Nanobody design against a DUF5615 family PIN-like protein

The target is a DUF5615 family PIN-like protein from Actinomycetota: MRLFIDEHYPLEIARELRERDHDVASAIERDDLASSDDSFIFDRLQAERRAIMTNNHRDWRPLCADAIQAGEDHYGLILTADRTLARTRSNIRRFVELLDALFAANPAEDALVNHERWLP

The starting nanobody, numbered sequentially along its chain, is: DVQLQASGGGSVQAGGSLRLSCVASQNISIFYSLGWYRQVPGSQRERVALIFDEDTFYAGSVEGRFTISRDNAKNSIYLQMNNLKPEDSAVYYCRASDLNDYWGQGTQVTVSS

Here is the predicted structure of the unmutated complex.
Amino acid sequence: MRLFIDEHYPLEIARELRERDHDVASAIERDDLASSDDSFIFDRLQAERRAIMTNNHRDWRPLCADAIQAGEDHYGLILTADRTLARTRSNIRRFVELLDALFAANPAEDALVNHERWLP
Amino acid sequence: DVQLQASGGGSVQAGGSLRLSCVASQNISIFYSLGWYRQVPGSQRERVALIFDEDTFYAGSVEGRFTISRDNAKNSIYLQMNNLKPEDSAVYYCRASDLNDYWGQGTQVTVSS
């Protein structure tokens, strides 16, 4: 599994996951994506074969659905909500532990292809 | 709905400083990604600085010279720009983002050599 974390999460989550040898990119660090709309970002991330973690299911679910309808793949959509896993500094460790477990359970690059799941 | 009002642009000599301000119409929660972008005519808008909670990030071309900050009591986002260069000349836009993107109207920065 290769992961992309959107810009609305503490950067330290991505940093700690990379220290555990996981392939994780963060929107905060991606200047090449910073000025782009969601459709362009989605296409680039599918070319990179990355699962996408976001709290914005409203904008990302339609992109995933459109890809499937076009006979194309997406590499996974991982959703969070502040009610169950708030994007705060106090939860960084919890995010890292949950995602580390998700990486361990899903080592294949295509493990989450066309799937949606929630954290926790 | 969040409305953003940017200010603080102007003309300055190379090596000078400016401080940009952006005032939001309502309280901005810690879950907002807040940033400053800039654009020259004919080019794509580029991200200059971002703040999320206490984490800050800067474009390589401005790191060490620019500082983004927020003042929650004033619903304000700032960009302190030091050691300005002619290539920093642009319209600067503030952005606040959660489920939606909200943009300020822009403020012109002009740096003379």

All structures and binding effects here are model predictions, and experiments might show otherwise.

The first step evaluates Tyr32Phe in the binder's CDR1, and the variant is predicted to bind more strongly than the starting design. The swap removes a hydroxyl, but neither ring has a steady hold on the target, so the contacts do not explain the gain. This variant becomes the parent sequence, the best design so far and the base for further swaps.

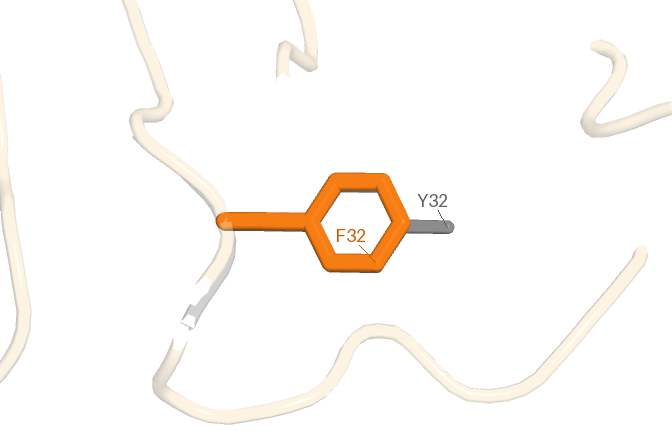
Tyr32Phe, with the old side chain gray and the new one orange; target residues, blue in the close-ups, are too distant to appear here. Throughout, dashed lines are the polar contacts of just the one model drawn; some don't hold up in repeat predictions, and the text doesn't count them.

With Ser97Tyr in CDR3, predicted affinity falls sharply. Ser97 hydrogen-bonds to target His8 through both backbone and side chain, while the variant has no reliable placement on the target. The large ring may not fit the way this parent sits, and the swap is dropped.

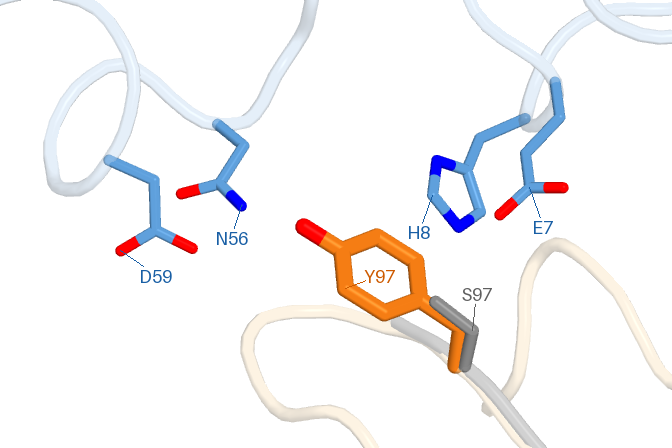
Ser97Tyr laid onto the parent's pose, with target Glu7, His8, Asn56 and Asp59.

Phe52Ser in CDR2, together with Leu99Ser in CDR3, seems to enhance affinity in the model. Position 52 gives up packing on target His8, Tyr9 and Pro10 and touches Ile28 instead, while binder Phe31 picks up His8 and Tyr9, perhaps using the freed room. Ser99 stays by target Asn56 and Arg58 and adds a hydrogen bond to Asn55. Neither swap can be credited alone, and both join the parent sequence.

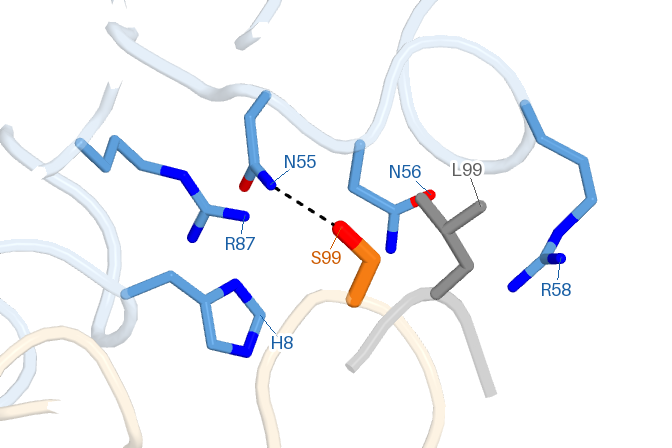
Leu99Ser, with target His8, Asn55, Asn56, Arg58 and Arg87.

For Ile30Phe in CDR1, the predicted change in binding is about nil. Ile30 packs only on target Arg89, and the larger ring adds Pro10, Arg87, Thr88 and Ile92. However, binder Phe31 loses target His8, Tyr9 and Pro10, so the neighboring rings appear to trade contacts. The parent keeps Ile30.

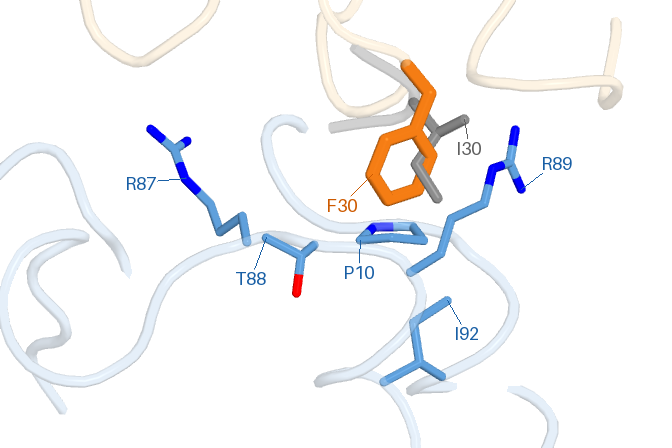
Ile30Phe, with target Pro10, Arg87, Thr88, Arg89 and Ile92.

Modeling suggests that, upon Asp53Ser in CDR2, the binder loses affinity. Asp53 forms a salt bridge with target Arg89, whereas the neutral serine only rests against Pro10. Losing the charge pair is the likely cost, and Asp53 stays.

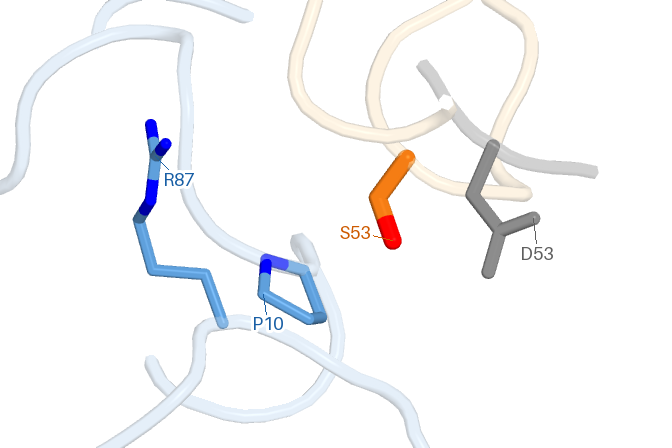
Asp53Ser, with the parent laid onto the new pose, near target Pro10 and Arg87.

With Asp55Thr in CDR2 and Ser99Asp in CDR3, the predicted interaction suffers badly. Thr55 still packs on target Leu11 but cannot keep the aspartate's salt bridge to Arg15. Asp99 gains a salt bridge to target Arg87, yet sits close to the like charge of Asp82. Either the lost bridge or the repulsion could be responsible, and neither swap is kept.

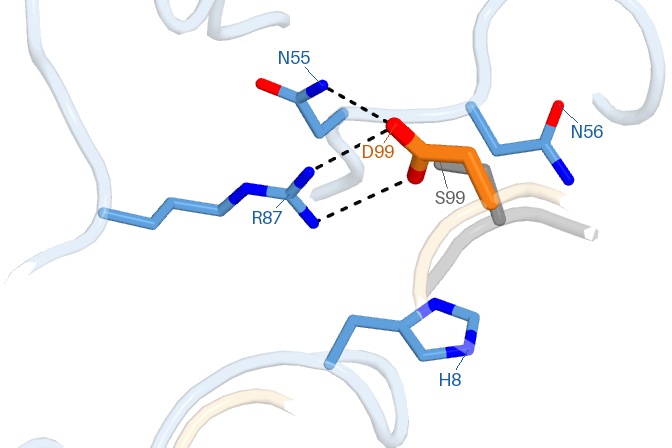
Ser99Asp, with target His8, Asn55, Asn56 and Arg87.

Next comes Asp98Thr in CDR3, and this binder is expected to bind about as strongly as the parent sequence. The backbone hydrogen bonds from Asp98 to target Asn55 and Arg87 disappear, and Thr98 only grazes His8. The pose shifts, bringing binder Phe32 onto target His8 and Tyr9, which may offset the loss. The parent is unchanged.

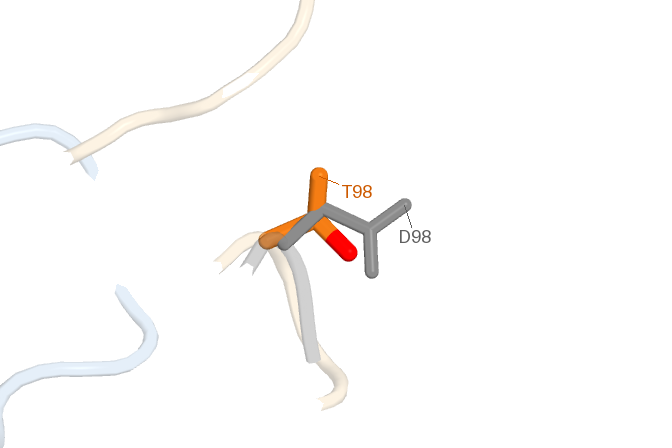
Asp98Thr, with the parent laid onto the new pose and no target residue near enough to draw.

When Ser33Asn in CDR1 and Ser97Tyr in CDR3 go in together, predicted affinity rises. Ser33 hydrogen-bonds to target Glu7, but Asn33 makes only faint contact. Tyr97 takes up that role, hydrogen-bonding to Glu7 and packing against both Glu7 and His8. The pose shifts, and the backbones of binder Ile30 and Phe31 now hydrogen-bond to target Arg89.

Both swaps are carried forward. The same tyrosine fares poorly in the second step, so its value seems to depend on its surroundings. Positions 33, 52 and 99 all differ from that step, and any of them might help accommodate the ring.

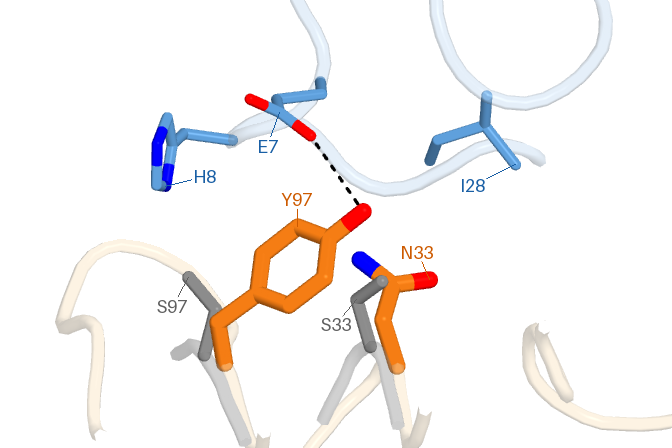
Ser33Asn and Ser97Tyr, with the parent laid onto the new pose, near target Glu7, His8 and Ile28.

Phe31Asn in CDR1 plus Ser52Gln in CDR2 seems to diminish modeled affinity greatly. Gln52 reaches the backbone of target Leu11 with a hydrogen bond, where serine hardly makes contact. But binder positions 30 and 31 lose their backbone bonds to target Arg89, and binder Phe32 leaves Tyr9 and Pro10. The new bond apparently cannot make up for a loosened CDR1, and the pair is discarded.

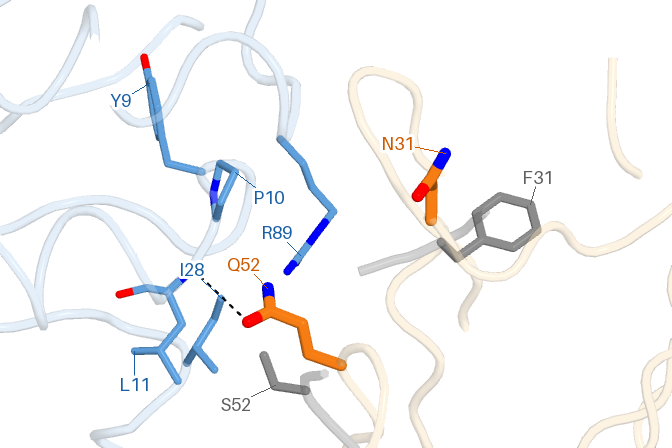
Phe31Asn and Ser52Gln, with target Tyr9, Pro10, Leu11, Ile28 and Arg89.

For Phe31Asn paired with Arg95Ile in CDR3, the prediction is a large decrease in binding. Asn31 packs on target Thr88, but the same CDR1 contacts are lost, and Ile95 offers nothing to replace the arginine's salt bridge with target Glu7. The repeated pattern suggests that Phe31 helps shape its loop, although Phe31Asn is never tested alone. Neither swap is retained.

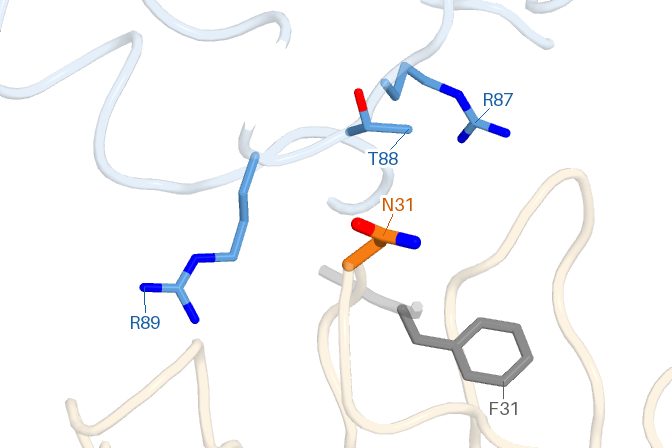
Phe31Asn, with the parent laid onto the new pose, near target Arg87, Thr88 and Arg89.

Modeling indicates that, upon Phe32Ile, Phe57Leu and Tyr97Ser, the binder loses much of its affinity. These swaps remove an aromatic ring from each CDR. In the parent, Phe32 covers target Tyr9, Pro10, Thr88 and Arg89, Phe57 lies on Leu11, Ile28 and Glu29, and Tyr97 holds Glu7 and His8. Smaller side chains probably cover these surfaces poorly, but no dependable complex emerges to show which loss matters most. The parent stands.

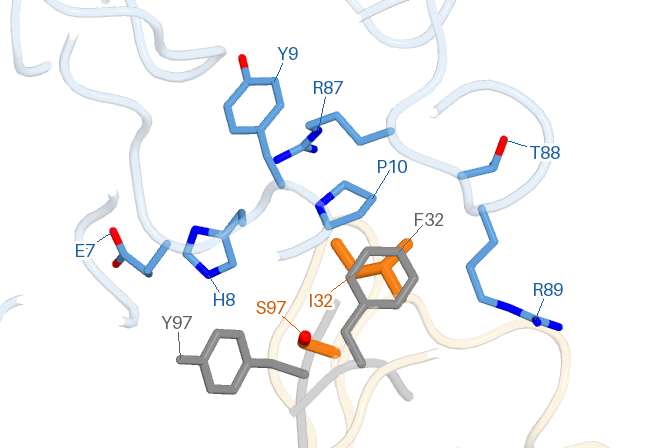
Phe32Ile and Tyr97Ser, with target Glu7, His8, Tyr9, Pro10, Arg87, Thr88 and Arg89.

In the variant with Asn33Gln in CDR1 and Ser52Ala in CDR2, the computed interaction suffers heavily. Both positions go from marginal to definite contact, with Gln33 hydrogen-bonding to the backbone of target Glu7 and Ala52 packing on Leu11. Elsewhere, CDR1 loses its backbone bonds to target Arg89, binder Arg47 loses its salt bridge to target Asp31, and binder Asp53 nears the like charge of target Glu12. These costs seem to outweigh the local gains, and both swaps are dropped.

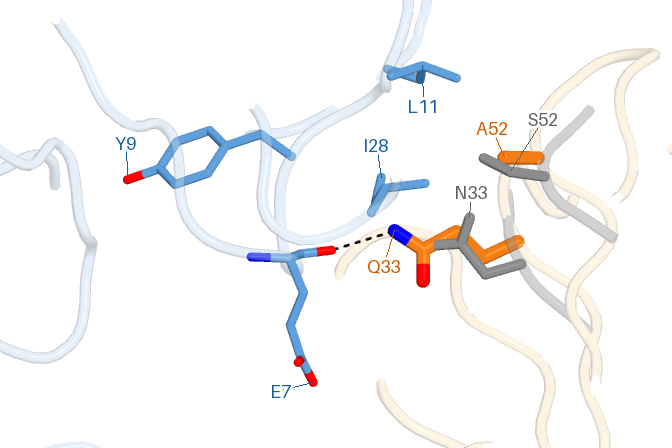
Asn33Gln and Ser52Ala, with target Glu7, Tyr9, Leu11 and Ile28.

The next step evaluates Ser52Phe and Phe57Ile in CDR2, giving a binder predicted to bind far more weakly than the parent sequence. Both original residues lie by target Leu11 and Ile28, with Phe57 doing most of the packing. The variant cannot be placed with confidence. Isoleucine may cover the patch poorly, or the restored Phe52 may no longer have room. Neither is kept.

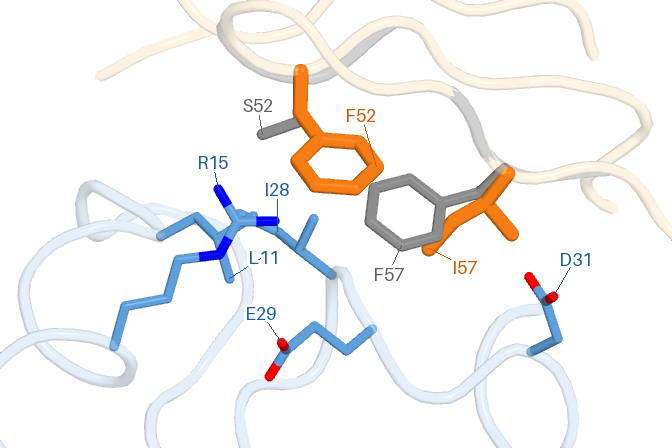
Ser52Phe and Phe57Ile laid onto the parent's pose, with target Leu11, Arg15, Ile28, Glu29 and Asp31.

With Phe32Glu in CDR1, and Asp53Ser and Phe57Leu in CDR2, predicted affinity drops steeply. The swaps put a charge where a ring packs on target Tyr9 and Pro10, remove the salt bridge to Arg89, and shrink the cover over Leu11 and Ile28. No trustworthy pose results, so their separate effects are unclear, and all are left behind.

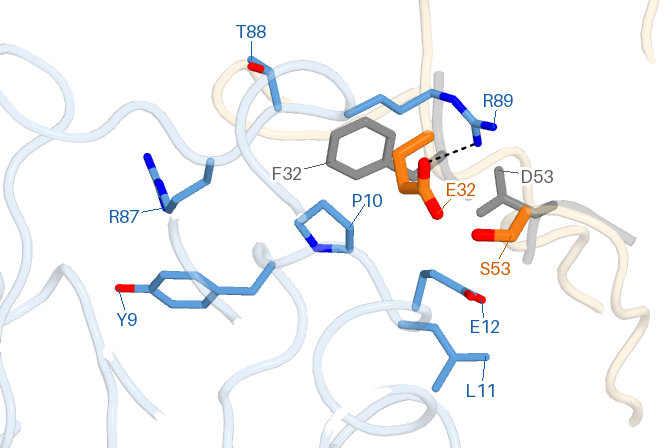
Phe32Glu and Asp53Ser, with target Tyr9, Pro10, Leu11, Glu12, Arg87, Thr88 and Arg89.

Phe57Trp alone seems to reduce modeled affinity severely, leaving no reliable pose. Tryptophan is still aromatic, but may be too bulky for the spot Phe57 fills against target Leu11, Ile28 and Glu29. Together with the leucine and isoleucine variants, this hints at a need for both the size and the shape of phenylalanine, which stays.

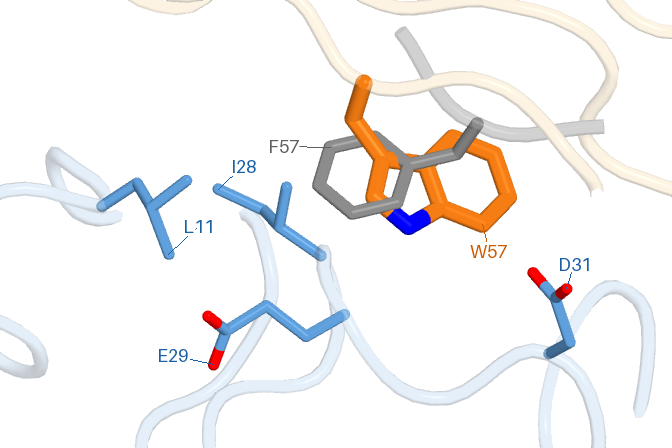
Phe57Trp, with target Leu11, Ile28, Glu29 and Asp31.

For Asp53Glu, Glu54Asp and Tyr58Trp, all in CDR2, the prediction is an increase in binding. Glu53 keeps the salt bridge to target Arg89 with a longer side chain. Position 54 has no lasting contact before or after, position 58 only brushes target Asp31 either way, and binder Phe32 loses target Tyr9. The contacts do not explain the gain or single out a swap, and all three are adopted.

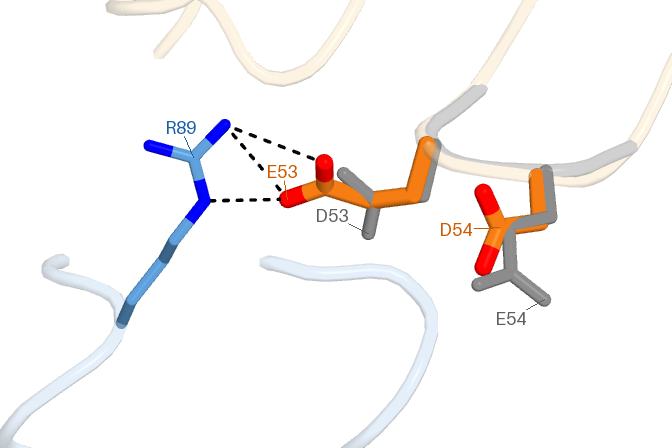
Asp53Glu and Glu54Asp, with target Arg89.

This variant is the best overall, with a confidently modeled interface and much stronger predicted binding than the start. It carries Tyr32Phe, Ser33Asn, Phe52Ser, Asp53Glu, Glu54Asp, Tyr58Trp, Ser97Tyr and Leu99Ser: DVQLQASGGGSVQAGGSLRLSCVASQNISIFFNLGWYRQVPGSQRERVALISEDDTFWAGSVEGRFTISRDNAKNSIYLQMNNLKPEDSAVYYCRAYDSNDYWGQGTQVTVSS

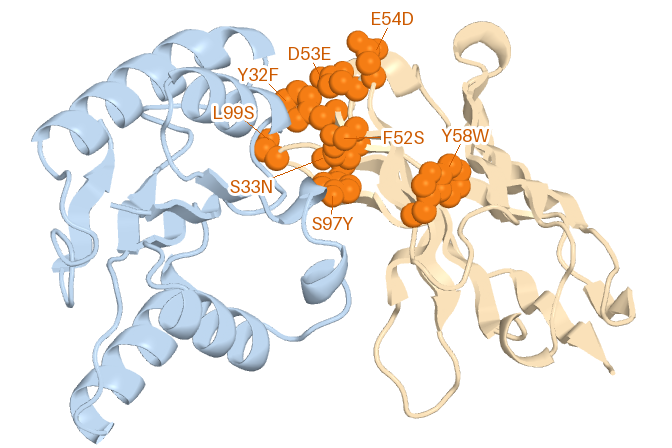
The final complex, with the target pale blue, the binder pale orange and the side chains that differ from the start as orange spheres.

Against this target, the predictions favor aromatic packing flanked by complementary charges. The binder's rings are Phe32 over target Pro10 and Arg87 to Arg89, Phe57 on Leu11, Ile28 and Glu29, and, given suitable neighbors, Tyr97 at Glu7 and His8. The favored charges are an acid at binder position 53 for target Arg89, Asp55 for target Arg15, Arg95 for target Glu7, and framework Arg47 for target Asp31. The best design also holds target Arg89 with the backbone of binder residues 29 to 31, and has small serines at 52 and 99.

The predictions argue most directly against resizing binder Phe57 or neutralizing position 53. Less certainly, since these swaps come in combinations, they disfavor replacing Phe31, Phe32, Asp55 or Arg95, or placing an acid at 99 near target Asp82. An added contact appears worth little if it costs CDR1 its hold on the target.